Engineer: What surface of the target does the binder cover, and what are the sequences?

Analyst: It covers a patch of loops, with short stretches of strand and helix, on dTDP-4-dehydrorhamnose 3,5-epimerase from the Bacteroidota/Chlorobiota group. The binder is a nanobody, numbered sequentially along its chain. All structures and outcomes here are computed from models of the interface, not measured.

Engineer: The target sequence is MNIIRTKIDGVLILESQLFRDNRGFFAELLNQKELDANSIDFKILQVNHSLSTQMGTLRGLHFQIKPFQQKKIVCCPKGVLFDVAVDLRPQSPSFLQYLTFVMVGSENHIDSIGSLANIPNDYIIHFPNKVLIPDGFAHGFLTLTPNSEILYLLDNFYSKECERTIRYDDPNINIQWPNLGRNFILSEKDKNAPYFVNFDISELL

The starting nanobody is QVQLVESGGGLVQAGGSLRLSCAASGFTSDPLLMAWYRQAPGKEREWVAAIFVLEGITKYADSVKGRFTISRDNAKNTVYLQMNSLKPEDTAVYYCYVKHNRPYWGQGTQVTVSA

Predicted starting complex, target first:
């Protein structure tokens, strides 16, 4: 497993091998021995999987506060998606800076999304490669193909009481989401989420 | 070229006041957020106060609420930190922070509060 540091401290790209033959592929998505060998403090407590049937589905920006803060390892097995991690750590030199990833599934090609293949991004992540997002970050994504999937490996449990959502178009974070020529599809919860100014900074890590 | 220049630091007696200034230049538009951080010797840098420029909303760390006031000049190029009722615990290097298209940091100004 290869570890690549991104330009935001604590956000890591985890590279793994994909073994292909005429039957398909095999990948070891996560190996605790390799995490430990690289001094990555992460133990899986919950695994989530989502399928978004429509292109232009947006989920986020989500995080959890203490004591249910989460590190996340995110992976895209199918589809193409625009993934975002926002640094919400008030003492961080990158506070309110974000990173963008174009995540590409095993059978998908970035060229298959036409002009969207040229959207600005910080990193391109091909399955089975993954992104580790530390505690104190908000996470969200926008699907660029139908039937896009994301796999979450989480080091803490879901807590309804600790879950927080920041509206995706927050003017102070100012994420430059791709223009798809259509309205994004969001849940009512995500669509009606508060802006960052309504959060207590002292609640953040 | 973007530059942040802090000034107004110095030595002051406990209970006294100082006003820090951060002159921001080289931006083509208003920043999104301006803030002050501080770092005491042997400690990590900590957030002190912030102003959300579009909303005009100010926020403060609990340790400074009621004593410090962040404000912005009408000319929109300078952010201030008015520090009143200073304590020895306020001794630190104070840094200006500006979020525009990305974060920018000043070089810092020393504040020393003597007992």
């Amino acid at each position: 497993m290869n570890i690549i540091r991104t330009k935001i401290d604590g956000v890591l790209i985890l590279e793994s091998q994909l073994f292909r033959d005429n039957r398909g592929f095999f990948a070891e998505l996560l190996n605790q021995k390799e995490l430990d060998a690289n001094s990555i403090d992460f133990k899986i407590l919950q695994v989530n999987h989502s399928l978004s049937t429509q292109m232009g589905t947006l989920r986020g920006l989500h995080f959890q506060i203490k004591p249910f803060q989460q590190k996340k390892i995110v992976c895209c097995p199918k589809g193409v998606l625009f993934d975002v991690a926002v640094d919400l750590r008030p003492q961080s030199p990158s506070f309110l800076q974000y990173l963008t990833f174009v995540m590409v599934g095993s059978e998908n090609h970035i060229d298959s999304i036409g002009s969207l293949a040229n959207i600005p991004n910080d990193y391109i992540i091909h399955f089975p490669n993954k992104v580790l997002i530390p505690d104190g970050f908000a996470h969200g994504f926008l699907t660029l193909t139908p039937n896009s999937e994301i796999l979450y490996l989480l080091d803490n449990f879901y807590s309804k009481e600790c879950e927080r959502t920041i509206r995706y178009d927050d003017p102070n974070i100012n994420i430059q989401w791709p223009n798809l020529g259509r309205n994004f599809i969001l849940s009512e919860k995500d669509k009606n989420a508060p802006y960052f100014v309504n959060f207590d900074i002292s609640e953040l890590l | 070229q973007v530059q942040l220049v802090e000034s107004g630091g110095g030595l002051v007696q406990a209970g006294g006041s100082l006003r820090l200034s951060c002159a921001a230049s080289g931006f083509t538009s208003d920043p999104l957020l301006m803030a002050w951080y501080r770092q005491a010797p042997g400690k990590e840098r900590e957030w002190v106060a912030a102003i959300f420029v579009l909303e005009g909303i100010t926020k403060y760390a609990d340790s400074v609420k009621g004593r410090f006031t962040i404000s912005r000049d009408n000319a929109k190029n300078t952010v201030y930190l008015q520090m009143n009722s200073l304590k020895p615990e306020d001794t630190a290097v104070y840094y200006c922070y500006v979020k525009h298209n990305r974060p920018y940091w000043g070089q810092g100004t020393q504040v020393t509060v003597s007992a």

Judge the variant with binder replacements L32I and P103L: does predicted binding drop?

Analyst: Yes, it drops. In CDR1, I32 settles against target N172, which L32 only grazes. In CDR3, L103 keeps proline's contact with target Q97 and adds S94, but binder W105 loses its hydrogen bond to the target's P93 backbone. That loss may outweigh the gains. The starting design stays.

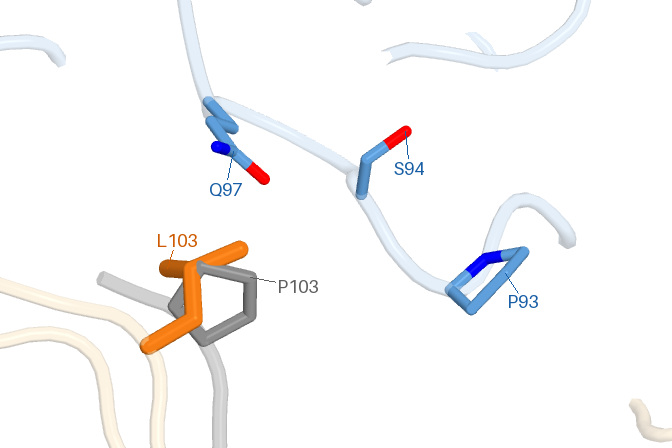
P103L is shown near target P93, S94 and Q97, with the old side chain gray, the new one orange and target residues blue. Throughout, dashed lines are the polar contacts of just the one model drawn; a bond that most other predictions lack is treated as absent in the text.

Engineer: Sort L32N with L33F into one of three bins: stronger binder, weaker binder, or no change.

Analyst: Stronger binder, as predicted. In CDR1, L33 hardly reaches target L96, whereas F33 rests against both F95 and L96. N32 stays at the fringe, and binder K99 gains a hydrogen bond to the target's I173 backbone. A larger ring filling hydrophobic space is a plausible explanation, though the replacements come together. Both enter the best design so far.

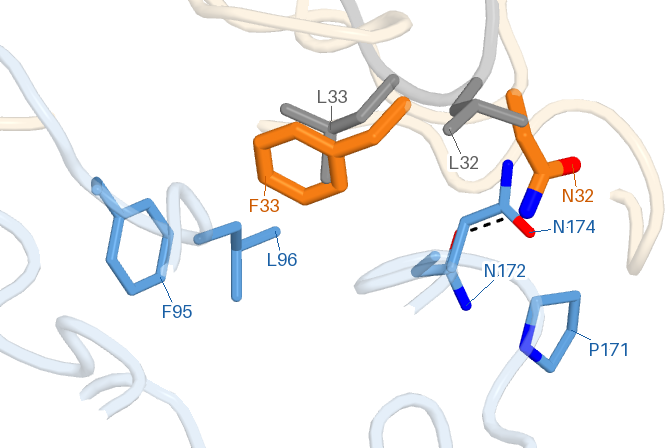
L33F and L32N are shown with target F95, L96, P171, N172 and N174.

Engineer: Does binding get worse or better with I57V and Y97F?

Analyst: Better, most likely. In CDR2, the smaller V57 still touches target V197. In CDR3, Y97 hydrogen-bonds to the target's F95 backbone, while F97, lacking the hydroxyl, lies against that residue instead. Binder K99 gains a hydrogen bond to the target's N172 backbone. Nonpolar contact may suit this spot, but neither replacement can claim the credit alone. Both carry forward.

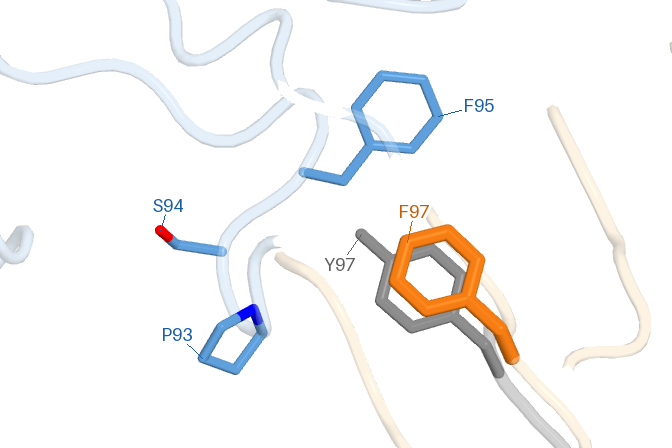
Y97F is shown beside target P93, S94 and F95.

Engineer: Does A50N with F52T give the target a stronger partner than the best design so far?

Analyst: No, a far weaker one in the prediction. Both sit in CDR2. Position 50 only brushes target I201 either way. F52 spans target N172, F196, V197 and I201, but T52 keeps just N172 and V197, and binder K99 loses its bond to N172. New contacts elsewhere apparently cannot compensate, and the pair is dropped.

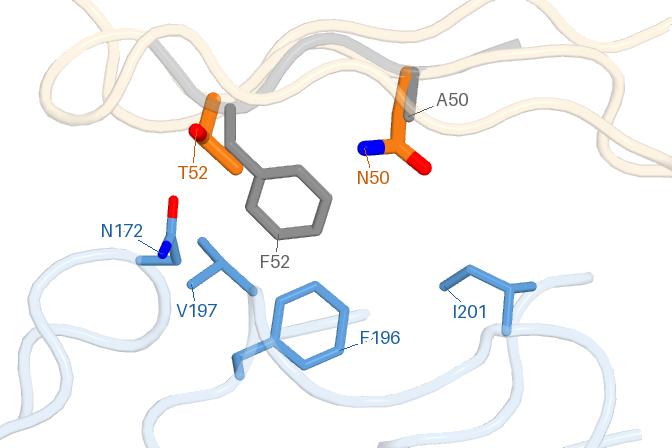
F52T and A50N are shown with target N172, F196, V197 and I201.

Engineer: Statement: F52I alone would impair recognition of the target. True?

Analyst: True, predicted recognition is greatly impaired. I52 keeps target F196 and V197 but loses N172 and I201, although binder N32 now leans on N172. Isoleucine is hydrophobic too, so the result suggests that this site needs the reach or flat face of a ring. F52 stays.

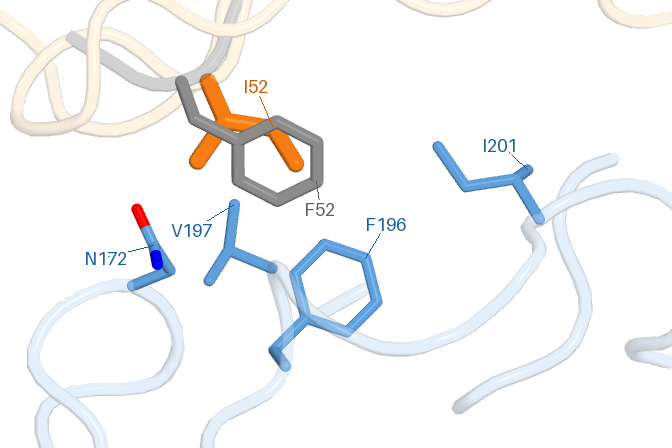
F52I is shown among target N172, F196, V197 and I201.

Engineer: Judge the F33Q and P103F variant: does binding drop?

Analyst: Yes, it is predicted to drop sharply. In the best design so far, F33 meets target F95, L96 and I201, and P103 meets target S94 and Q97. The variant has no reliable placement, so its contacts are unknown. A polar amide on a hydrophobic patch could hurt, as could a bulky ring replacing proline. Neither is kept.

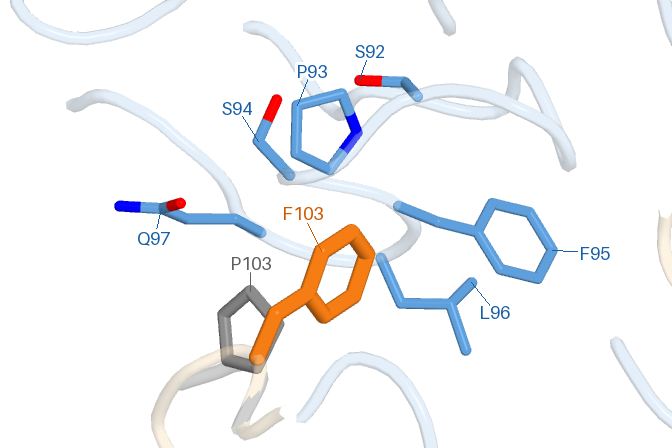
P103F, laid onto the earlier design's pose, is shown beside the target stretch from S92 to Q97.

Engineer: Which bin for F52V: stronger, weaker, or no change?

Analyst: A much weaker binder, by prediction. The model cannot place this variant with any certainty, so contacts cannot explain it directly. Valine is shorter still than isoleucine, and presumably cannot bridge target N172 and the F196 region as phenylalanine does. It is set aside.

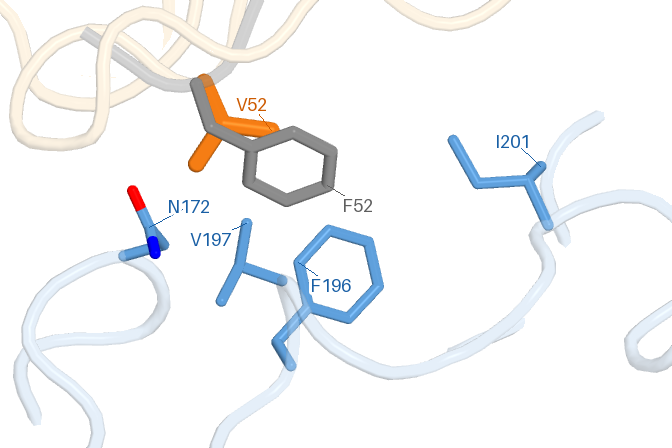
F52V is shown with target N172, F196, V197 and I201.

Engineer: Is binding worse or better with N32L and F33L?

Analyst: Far worse, most likely. Both revert to the starting residues. L32 touches target N172 but gives up N32's hydrogen bond to the target's P171 backbone. L33 loses target F95 and I201 and scarcely reaches L96. Binder F97 also loses target F95, and binder P103 loses target S94, hinting that this CDR1 pair supports CDR3's fit. N32 and F33 stay.

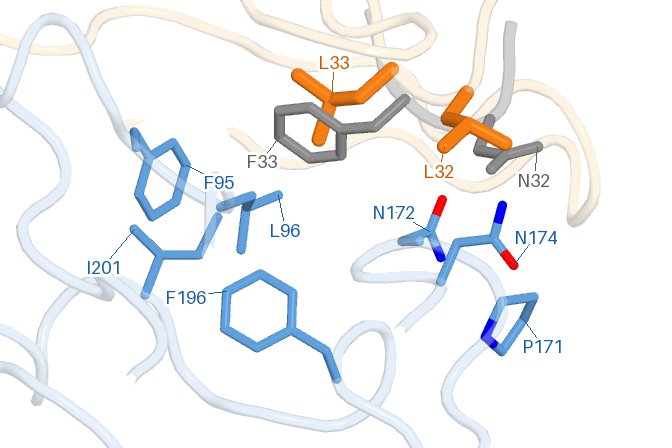
F33L and N32L are shown with target F95, L96, P171, N172, N174, F196 and I201.

Engineer: Does K59Q give the target a stronger partner?

Analyst: Yes, a stronger one is predicted. In CDR2, K59 hydrogen-bonds to the target backbone at V197 and F199. Q59 bonds to it at F199 and I201, and also nestles against I201. A neutral amide can both donate and accept hydrogen bonds, and may fit beside this hydrophobic residue more easily than a charge. Q59 joins the best design so far.

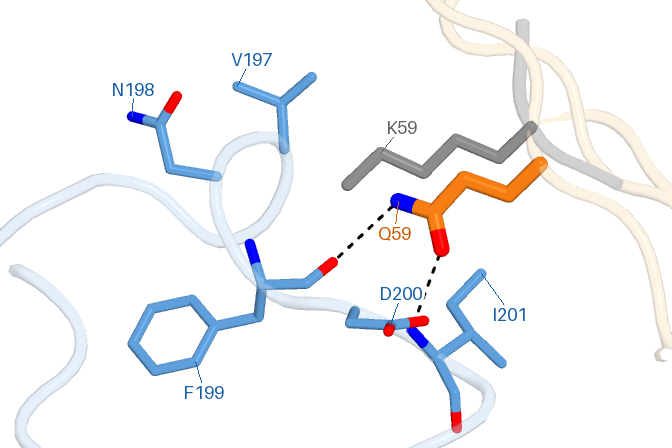
K59Q is shown along the target stretch from V197 to I201.

Engineer: Statement: N32I would impair recognition. True?

Analyst: Not true; predicted recognition stays about steady. N32, which now hydrogen-bonds to target N172, gives way to an isoleucine lying against target P171 and N172. Nonpolar contact seems to make up for the bond, so asparagine is not essential here. With no clear gain, N32 stays.

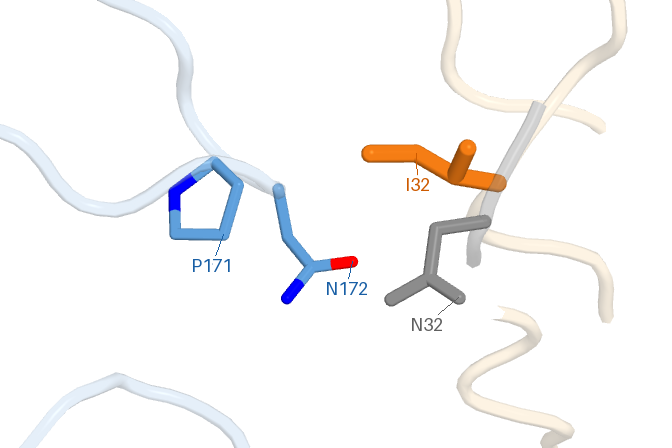
N32I is shown next to target P171 and N172.

Engineer: Judge N32D with F33Y: does binding drop?

Analyst: Yes, steeply in the model. D32 touches target N172 without the hydrogen bond. Y33 keeps target F95, L96 and I201 but loses N172, which gains a bond from binder E55. The new charge or the added hydroxyl may be costly to bury, but these modest contact changes do not explain so large a fall. Both are discarded.

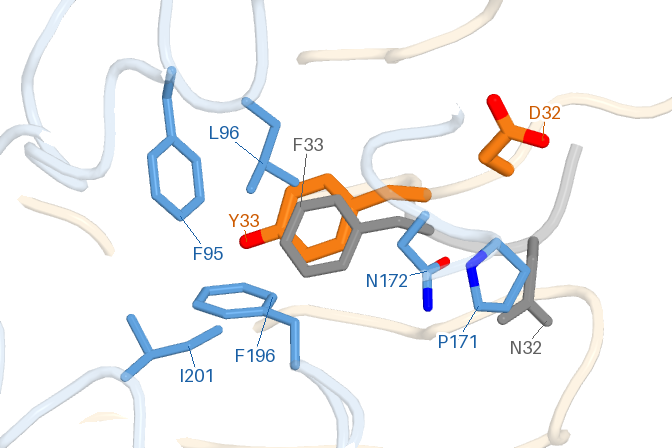
F33Y and N32D are shown with target F95, L96, P171, N172, F196 and I201.

Engineer: Sort N32K with P103A: stronger, weaker, or no change?

Analyst: Essentially no predicted change. K32 trades the bond to target N172 for contact with P171. A103 loses target S94 but keeps Q97 and hydrogen-bonds to it through its own backbone. Binder K99 and R102 also reach target Q97. Gains and losses may cancel, and neither replacement is adopted.

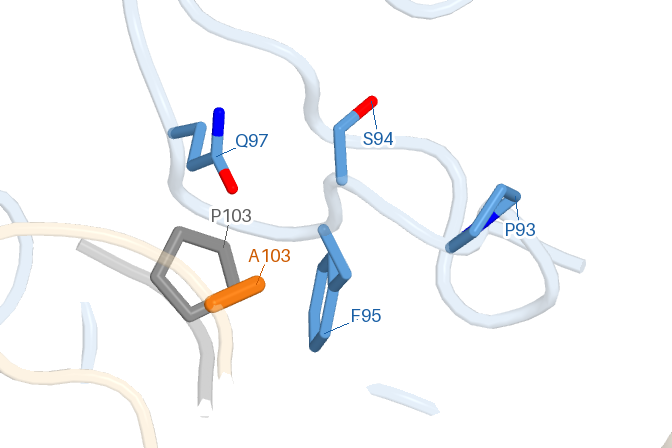
P103A is shown near target P93, S94, F95 and Q97.

Engineer: Does F97M make binding worse or better?

Analyst: Most likely neither. Binder F97 lies against target F95, whereas M97 only skims it, and binder R102 picks up target Q97. A flexible nonpolar side chain appears acceptable at this position, even with less contact. F97 stays.

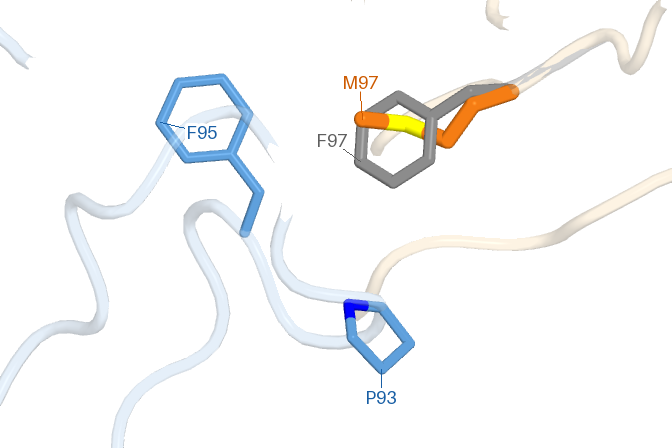
F97M is shown beside target P93 and F95.

Engineer: Does F52Y give the target a stronger partner?

Analyst: No, a roughly equivalent one in the prediction. Y52 touches target N172, F196 and V197, just as F52 does in the best design so far. Set against the isoleucine and valine results, this suggests that the ring matters and a hydroxyl is tolerated. F52 is retained.

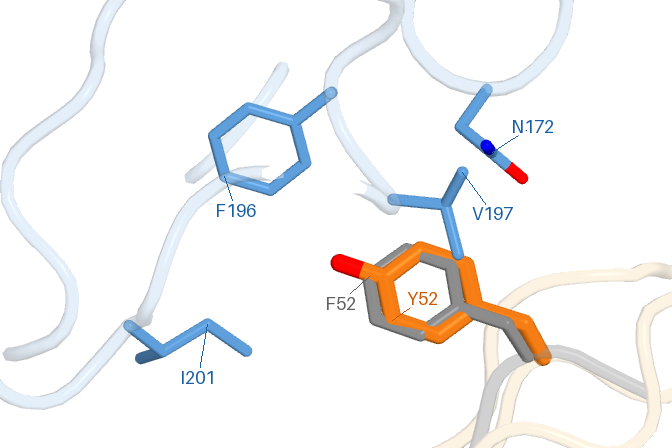
F52Y is shown with target N172, F196, V197 and I201.

Engineer: Statement: F33Y with F97R would impair recognition. True?

Analyst: True, predicted recognition is impaired. Y33 keeps target F95 and L96 but loses N172 and I201. R97 still touches target F95 and adds hydrogen bonds to the target backbone at P93 and F95. Binder L54 and E55 gain contacts, but N32 loses its bond to target N172, K99 its bond to target I173, and Y37 its nonpolar contact with target P90. The new bonds seem not to repay that disruption, so neither replacement is kept.

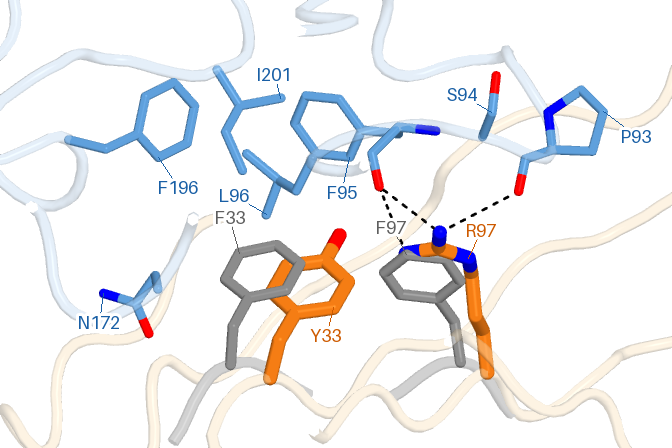
F33Y and F97R are shown with target P93, S94, F95, L96, N172, F196 and I201.

Engineer: Which design is best overall?

Analyst: The one carrying L32N, L33F, I57V, K59Q and Y97F. It is predicted to bind far better than the start, with a confidently modelled interface.

Its sequence is QVQLVESGGGLVQAGGSLRLSCAASGFTSDPNFMAWYRQAPGKEREWVAAIFVLEGVTQYADSVKGRFTISRDNAKNTVYLQMNSLKPEDTAVYYCFVKHNRPYWGQGTQVTVSA

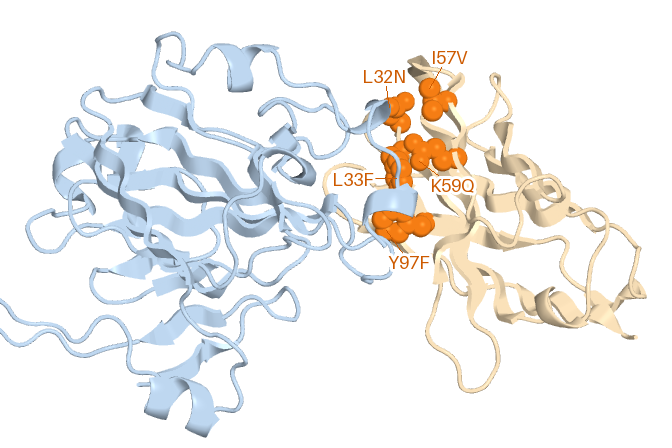
The whole final complex is shown with the target pale blue, the binder pale orange and side chains that differ from the start as orange spheres.

Engineer: What does this target want from a binder?

Analyst: The predictions favor rings on its hydrophobic patches: phenylalanine or tyrosine at binder 52, against target N172, F196 and V197, and phenylalanine at binder 33, against target F95, L96 and I201. They favor glutamine over lysine at binder 59, for the target backbone at F199 and I201, and accept phenylalanine or methionine at binder 97. Binder Y37, W47, K99 and W105 supply backbone hydrogen bonds around these contacts, V57 covers target V197, and binder 32 is more forgiving, taking asparagine or isoleucine.

The clearest thing to avoid is a smaller, branched side chain at binder 52. Every variant that replaces F33, even with tyrosine, or puts a bulky residue at binder 103 is also predicted to bind more weakly, though each carries a second replacement that may share the blame.